The surface this binder covers, on a DUF3224 domain-containing protein from the Terrabacteria group, is made of several strands, their connecting loops and a short helical turn. Aromatic side chains lie there among acidic and polar ones.

The target sequence is: MCVCHTYSRVMTTTTELKLQIGSWDENPYREFDDGRKFTRAEVALADADAGLQASYEGLMFYAADGTSSYVTLMQITGTLDGRSGSFVLTGSGNYDGTTAAGESRIVPGSGTGELAGISGSASSSSTHEDYPVMPLTLQYDLG

The binder is a nanobody, and its starting sequence is: QVQLVESGGGLVQPGRSLRLSCAASGYTFSKKLVAWYRQAPGKQRELVASISGRGGTKYADSVKGRFTISRDNGKNTVYLQMNSLKPEDTAVYYCNVFLDNYWGQGTQVTVSS

Structure prediction before any mutation:
Amino acid sequence: MCVCHTYSRVMTTTTELKLQIGSWDENPYREFDDGRKFTRAEVALADADAGLQASYEGLMFYAADGTSSYVTLMQITGTLDGRSGSFVLTGSGNYDGTTAAGESRIVPGSGTGELAGISGSASSSSTHEDYPVMPLTLQYDLG
Amino acid sequence: QVQLVESGGGLVQPGRSLRLSCAASGYTFSKKLVAWYRQAPGKQRELVASISGRGGTKYADSVKGRFTISRDNGKNTVYLQMNSLKPEDTAVYYCNVFLDNYWGQGTQVTVSS
């Protein structure tokens, strides 16, 4: 990093994505008599206005009351703010009965093409009224 | 304790109509994303129709124009109106709350001549 006074700051870009769910394939692989269960979800999404596609895999744990906790991997592919490539987010989240909210980070080294070297984080929050749109706020740096 | 109970299934001839109901107890459907799925013998469960918290609807291509999903919040009930039924609509129909992953026990619909 240069010591010049002009820029000692980290250059971080915030981009808001509206990922629309195209498909959602979710299957239980472990169920309990009290109503708890584990599932695996495979989801395809796109933000057509941004020129992005996403594929998402989740492992979900549902409590008997319908709340859940989950871990995720999501690959985003296409054009991010004018740069073509792909990258991977790893994260986790919770659904509390009203709101599904999660946080993720860009997997180091996962960027390709013009997105090589991308780093950052993302967050999401959605309710029954937002679906089929999954909002995602991405904060990233390209170095 | 949450229960979703489907009703209104039965045996009908092709071309006829049925109306399915899904009533919830211990859970309020208002502003919730609720869906109907179906599963025919030997096939994977498939989405038939969904209604979002604000009333937006989505349908499988195979049922568009024939099926209508609706919600009556005063009765805490979601409906599936099934018109122009075909033998390929034969399945067990399930009510589901998407985010909570609650499921009913299903109601059988059989369409045969």

Numbering runs sequentially along each chain, without an antibody scheme. All structures here are models, and every effect on binding is predicted from them rather than measured. Each round makes replacements in the template, the best design so far.

At the outset, the binder's CDR1 and CDR2 meet the helical turn at target His128 and Glu129. CDR3 stretches from target Trp24, Tyr95 and Tyr131 to the region of target Lys37 and Tyr62.

The first round examines Tyr27→Arg, Lys31→Arg and Gly53→Asn together, and the predicted result is a large loss relative to the template. These CDR1 and CDR2 residues originally only graze target His128, with positions 31 and 53 also near Glu129. The variant has no reliable pose, and such light contacts do not explain why.

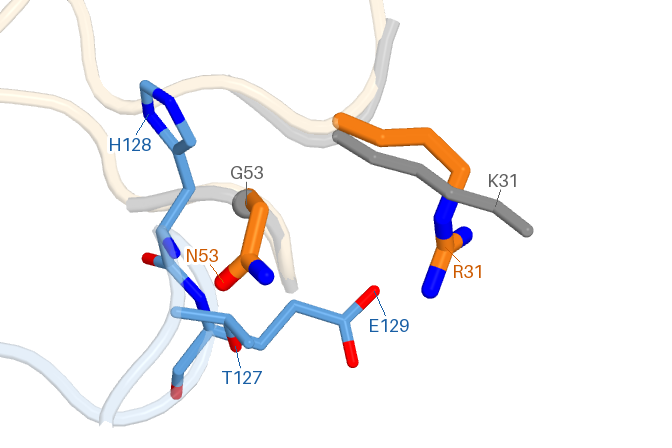
Gly53→Asn and Lys31→Arg are overlaid on the earlier pose near target Thr127, His128 and Glu129, with old side chains gray, new ones orange and target residues blue. Each close-up shows one of several predicted models, with close polar atoms joined by dashes; the text follows the consensus of the predictions, so the two can differ.

Here is the call for Leu99→Pro: predicted binding is sharply down. The CDR3 leucine rests against target Tyr95, Thr127, His128 and Tyr131, whereas the proline variant finds no convincing placement. Proline has a shorter reach and restricts the backbone, so it may cost both packing and loop shape.

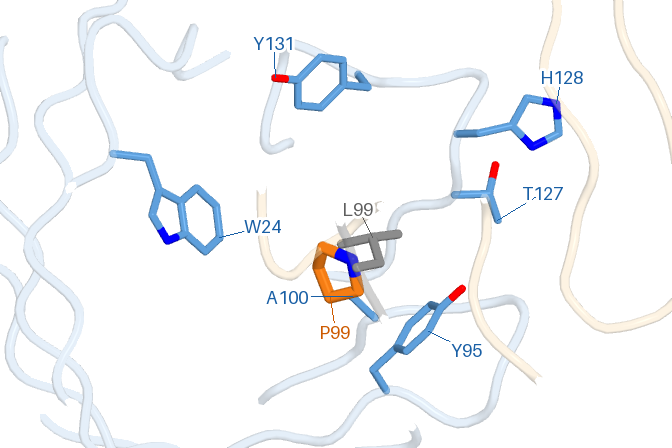
Leu99→Pro is shown with target Tyr95, Thr127, His128 and Tyr131.

On the matter of Asp100→Ser, modelled binding suffers greatly. This CDR3 aspartate hydrogen-bonds to target Tyr95 and His128 and lies against the tyrosine ring. With serine, the pose becomes uncertain. The starting arrangement may depend on bonds that a shorter, neutral side chain cannot maintain.

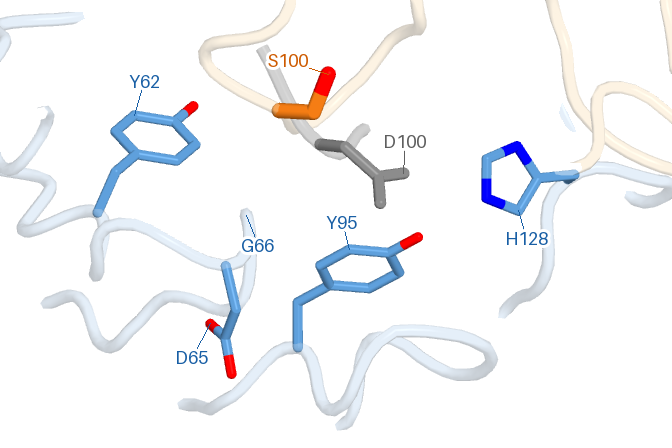
Asp100→Ser is overlaid on the earlier pose near target Tyr95 and His128.

The next round combines Phe98→Tyr, Leu99→Ile and Asn101→Asp in CDR3, and the computed result is a heavy loss. In the template, Phe98 lies against target Trp24 and Tyr131, Leu99 sits between Tyr95 and the helical turn, and Asn101 hydrogen-bonds to target Glu26, Lys37 and Tyr62. No dependable pose emerges for the variant. Aspartate could repel Glu26 and isoleucine's branching could alter the fit, but the round cannot separate these effects.

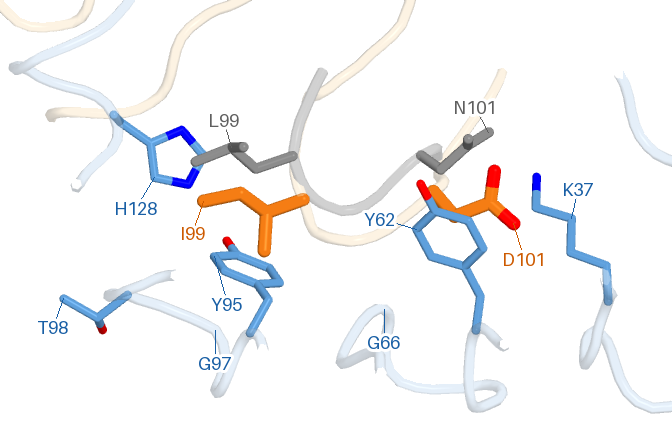
Leu99→Ile and Asn101→Asp are overlaid on the earlier pose near target Lys37, Tyr62, Tyr95 and His128.

For Arg54→Ser, the call is that predicted binding is about flat. The CDR2 arginine forms a salt bridge with target Glu129, which serine exchanges for side-chain and backbone hydrogen bonds to the same residue. Neutral polar contacts appear able to stand in for the charge pair, and the template stays as it is.

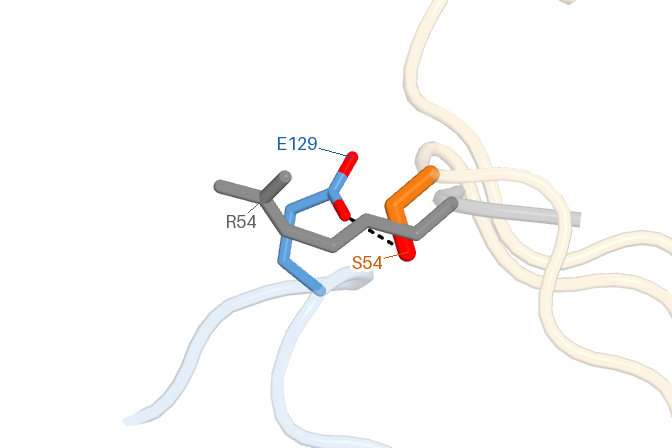
Arg54→Ser is shown beside target Glu129.

With Asp100→Tyr, expected binding suffers badly. The aspartate's bonds to target Tyr95 and His128 give way to a complex that cannot be placed with confidence. Both a small and a large neutral residue have now fared poorly, suggesting that this template relies on the carboxylate or on the loop shape it supports.

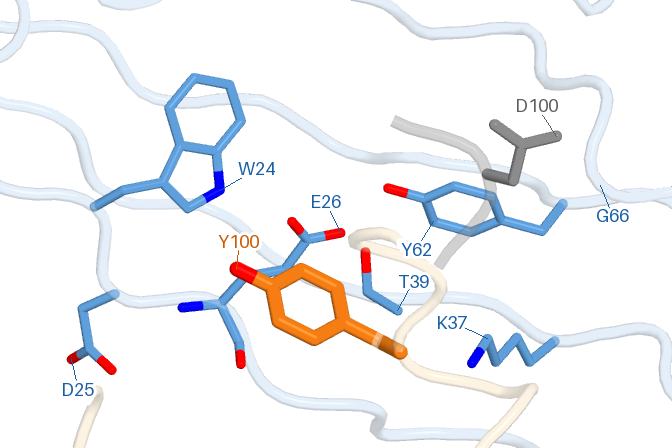
Asp100→Tyr is overlaid on the earlier pose near target Trp24, Glu26, Lys37 and Tyr62.

Lys31→Arg is examined alone, and the predicted result is rough parity with the template. Lysine only brushes target His128 and Glu129, while arginine makes a salt bridge with Glu129. Exposed charge pairs often yield little because water competes for both partners. The replacement is not kept, but its neutrality suggests that the first round's loss involved the other replacements.

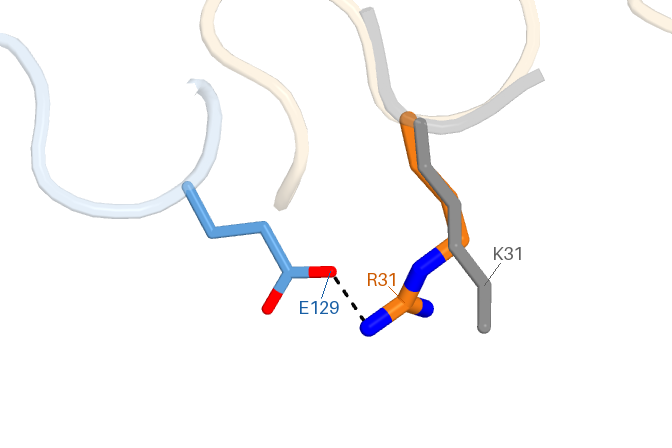
Lys31→Arg is shown beside target Glu129.

The call for Leu33→Lys is that modelled binding is far down. This CDR1 leucine leans on target His128 and Tyr131, and its backbone hydrogen-bonds to His128. The lysine variant has no trustworthy pose, perhaps because a charged group is costly to bury against those rings.

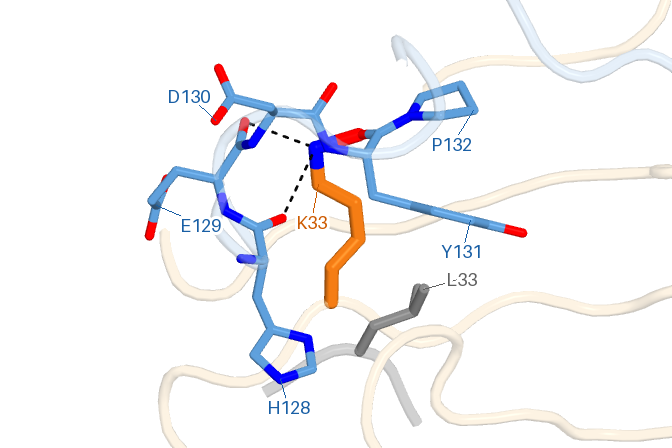
Leu33→Lys is shown with target His128, Glu129, Tyr131 and Pro132.

As for Phe98→Tyr on its own, predicted binding improves greatly. The ring keeps its contacts with target Trp24 and Tyr131 and now also meets Ile21 and His128. Elsewhere, binder Lys32 gains hydrogen bonds to target Tyr95 and the Gly97 backbone, while binder Asn101 loses its bond to Tyr62. No bond is seen for the new hydroxyl, so the benefit may come from fuller packing. Tyr98 enters the template, and the earlier triple replacement presumably suffered from its other members.

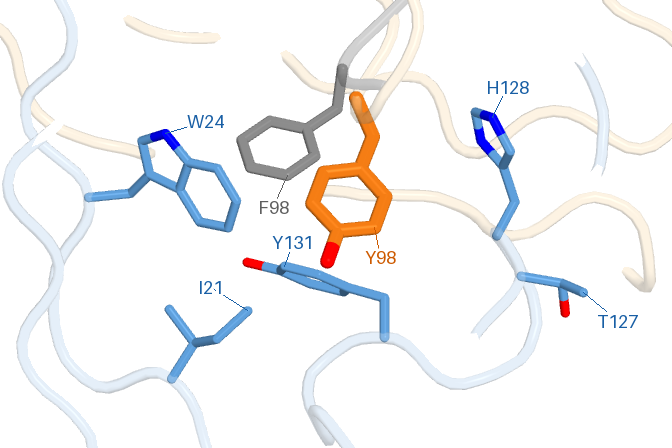
Phe98→Tyr is shown among target Ile21, Trp24, Thr127, His128 and Tyr131.

The Asn101→Gly variant is examined next, and the computed result is a gain over the template. Glycine gives up a hydrogen bond to target Glu26 and contact with Tyr62, retaining the backbone bond to Lys37. The pose shifts: binder Lys32 loses its contacts, Ala35 settles against target Tyr131, and framework Tyr37 meets target Trp24 and hydrogen-bonds to Tyr131. Removing the side chain seems to let the body of the nanobody seat against the aromatic patch. Gly101 is carried forward.

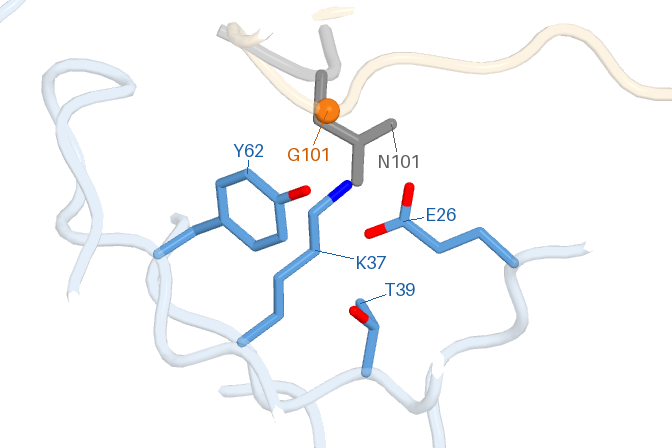
Asn101→Gly is shown near target Glu26, Lys37 and Tyr62.

Here is the call for Leu33→Phe, Arg54→Ala and Lys58→Met: predicted binding is steeply down. Phenylalanine keeps leucine's contacts with target His128 and Tyr131, and adds Pro132 and a backbone bond to His128. Alanine abandons arginine's now faint contact with Glu129. In CDR2, methionine still touches target Pro132 but cannot make lysine's hydrogen bond to the Tyr131 backbone. Crowding or lost polar contact could be responsible, though neither is isolated.

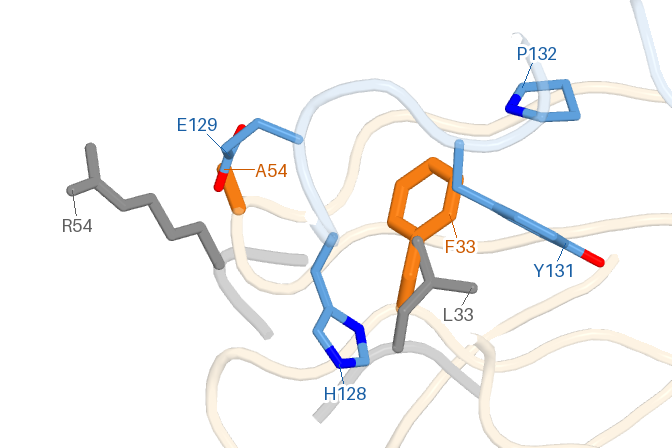
Leu33→Phe and Arg54→Ala are shown with target His128, Glu129, Tyr131 and Pro132.

On the matter of Leu33→Gly, Lys58→Tyr and Asp100→Thr, modelled binding improves. Gly33 trades side-chain packing for a backbone hydrogen bond to target His128. Tyr58 gives up the bond to the Tyr131 backbone but spans target Gln20 and Pro132, hydrogen-bonding to Gln20. Thr100 rests on target Tyr95 where aspartate made a hydrogen bond, so the carboxylate appears dispensable in this shifted setting. Binder Leu47 also moves from target Tyr131 to Pro132, and Ser52 reaches Glu129. All three replacements enter the template and share the credit.

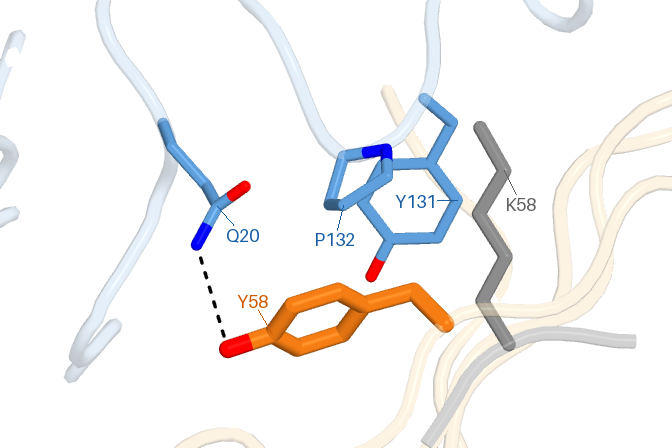
Lys58→Tyr is shown with target Gln20, Tyr131 and Pro132.

Gly53→Ser is then examined, and the predicted result is near parity. The backbone hydrogen bond between this CDR2 position and target His128 survives, and serine adds packing on His128 and a bond to the Glu129 backbone. A small side chain evidently fits, but the extra contacts bring no clear benefit and glycine stays.

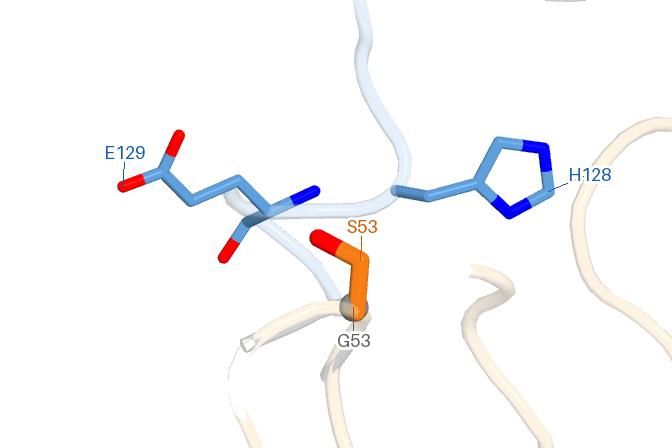
Gly53→Ser is shown beside target His128 and Glu129.

For Tyr58→His, the call is that expected binding is essentially flat. The smaller ring still lies against target Gln20 and Pro132 but loses the hydrogen bond to Gln20, which therefore seems inessential. The template keeps tyrosine.

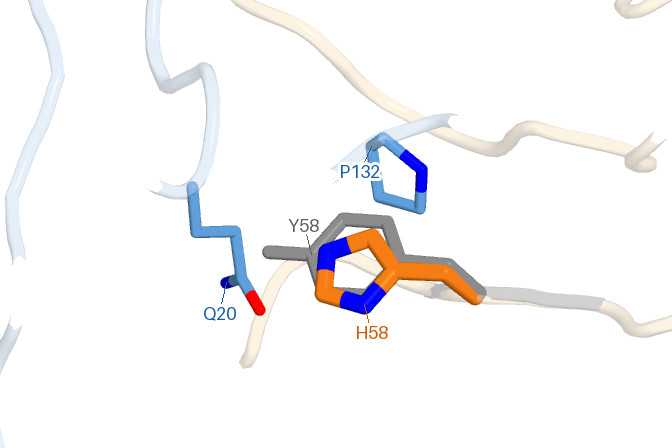
Tyr58→His is shown with target Gln20 and Pro132.

With Val34→Thr, Gly53→Arg and Val97→Ser, predicted binding suffers severely. Position 34 in CDR1 and position 97 in CDR3 only skim target Tyr131 and His128, respectively, both before and after. Arg53 loses the backbone bond to His128, and binder Tyr98 slips away from target Ile21 and Thr127. Arginine may be too bulky beside the helical turn, or the polar substitutes for valine may unsettle the binder's own packing.

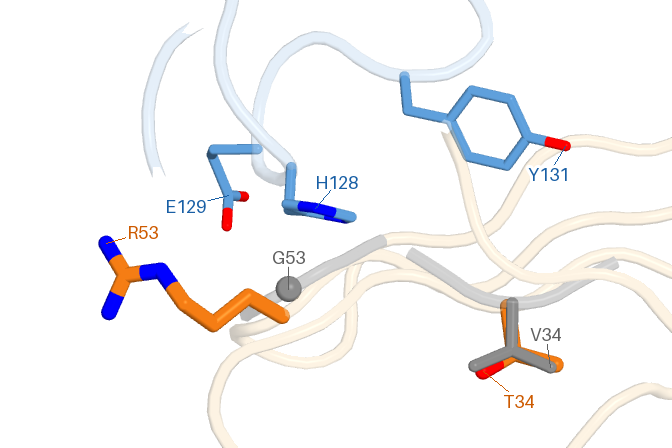
Gly53→Arg and Val34→Thr are shown near target His128, Glu129 and Tyr131.

Another round examines Gly33→Ala, Ile51→Pro and Gly101→Glu, and the computed result is a large loss. Ala33 keeps the backbone bond to target His128 and adds contact with His128 and Tyr131. Glu101 exchanges the backbone bond to target Lys37 for a salt bridge and packing on Lys37 and Tyr62. Position 51 remains marginal to the interface, yet its CDR2 neighbours Ser52, Gly53 and Arg54 lose contacts with the helical turn. Proline may distort that loop, although the other replacements could also contribute.

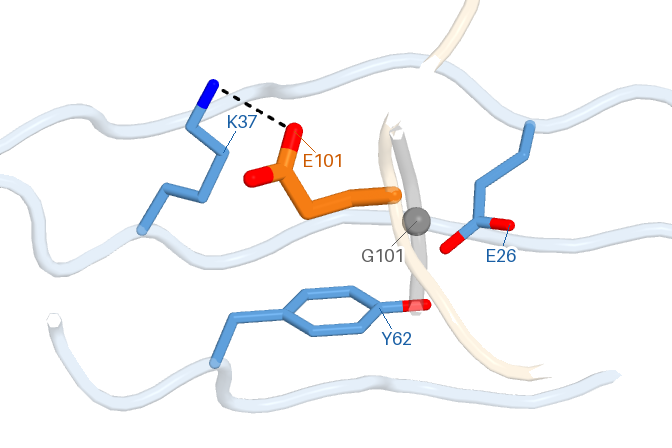
Gly101→Glu is shown near target Glu26, Lys37 and Tyr62.

The call for Tyr98→Trp is that modelled binding is about level. The indole retains target Thr127, His128 and Tyr131 but leaves Ile21 and Trp24 for Tyr95, Ala100 and Ser126. Binder Leu99 moves the opposite way, onto Trp24. The neighbours appear to trade places within one broad patch, and Tyr98 remains.

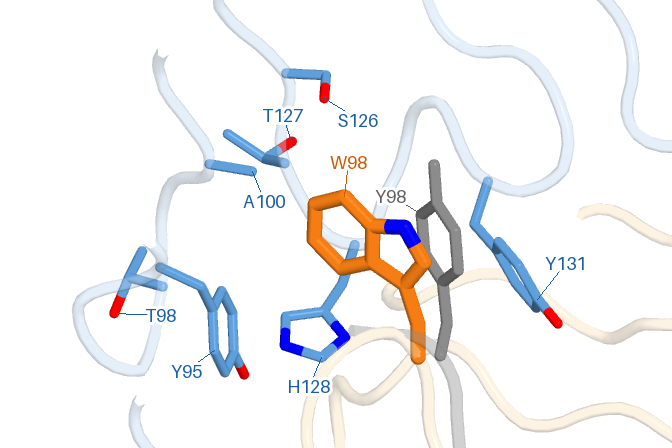
Tyr98→Trp is shown among target Tyr95, Ala100, Ser126, Thr127, His128 and Tyr131.

As for Tyr58→Gln, predicted binding is largely unaffected. Glutamine keeps the hydrogen bond to target Gln20 and the contact with Pro132, while losing the packing against Gln20. A ring is apparently optional here, and the template is unchanged.

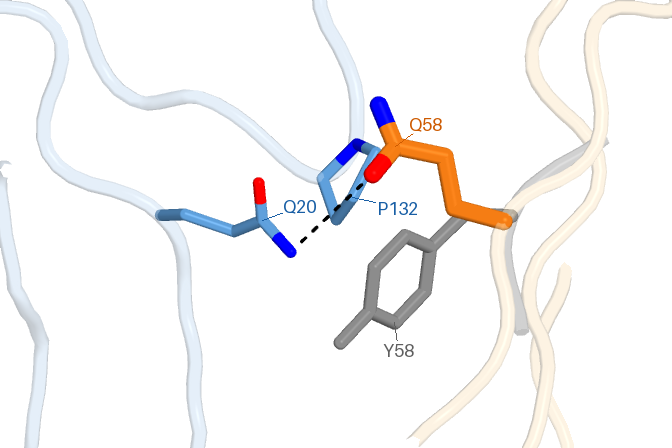
Tyr58→Gln is shown with target Gln20 and Pro132.

The best design overall carries Leu33→Gly, Lys58→Tyr, Phe98→Tyr, Asp100→Thr and Asn101→Gly. Its interface is modelled with confidence, and it is predicted to bind far better than the starting nanobody.

Its sequence is: QVQLVESGGGLVQPGRSLRLSCAASGYTFSKKGVAWYRQAPGKQRELVASISGRGGTYYADSVKGRFTISRDNGKNTVYLQMNSLKPEDTAVYYCNVYLTGYWGQGTQVTVSS

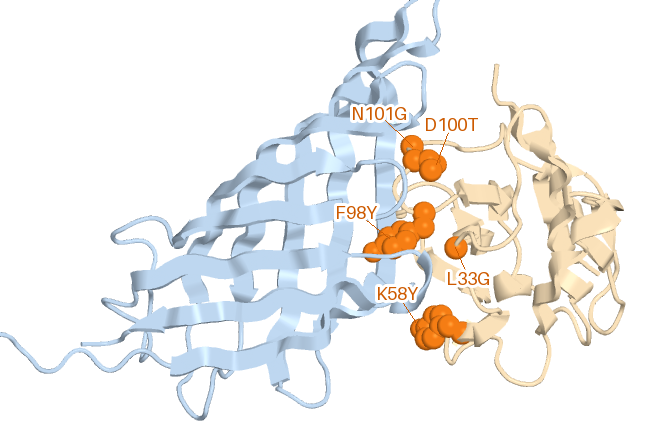
The final complex is shown with the target pale blue, the binder pale orange and side chains that differ from the start as orange spheres.

The predictions favor a binder that covers target Trp24, His128 and Tyr131 with a large aromatic residue at position 98, where tyrosine outdoes phenylalanine and tryptophan does about as well as tyrosine. Leu99 and Thr100 extend that packing to target Tyr95. The framework also carries much of the modelled interface: binder Tyr37 and Trp103 flank target Trp24, while the backbones of Arg45 and Leu47 pair with the target strand at Trp24 and Gly22.

Around this core, the models favor small residues that allow backbone hydrogen bonds: glycine at 101 for target Lys37, and glycine or serine at 53 for His128. Gly33 also bonds to His128, although its benefit is never isolated. Position 58 accepts tyrosine, histidine or glutamine, each able to lie against target Pro132. Salt bridges to target Glu129 show no clear advantage.

The replacements to avoid, on these predictions, are proline at 99, lysine at 33 and, at least in the starting pose, serine or tyrosine at 100. Proline at 51, larger residues at 53 and acidic residues at 101 also deserve caution, though they appear only in losing combinations.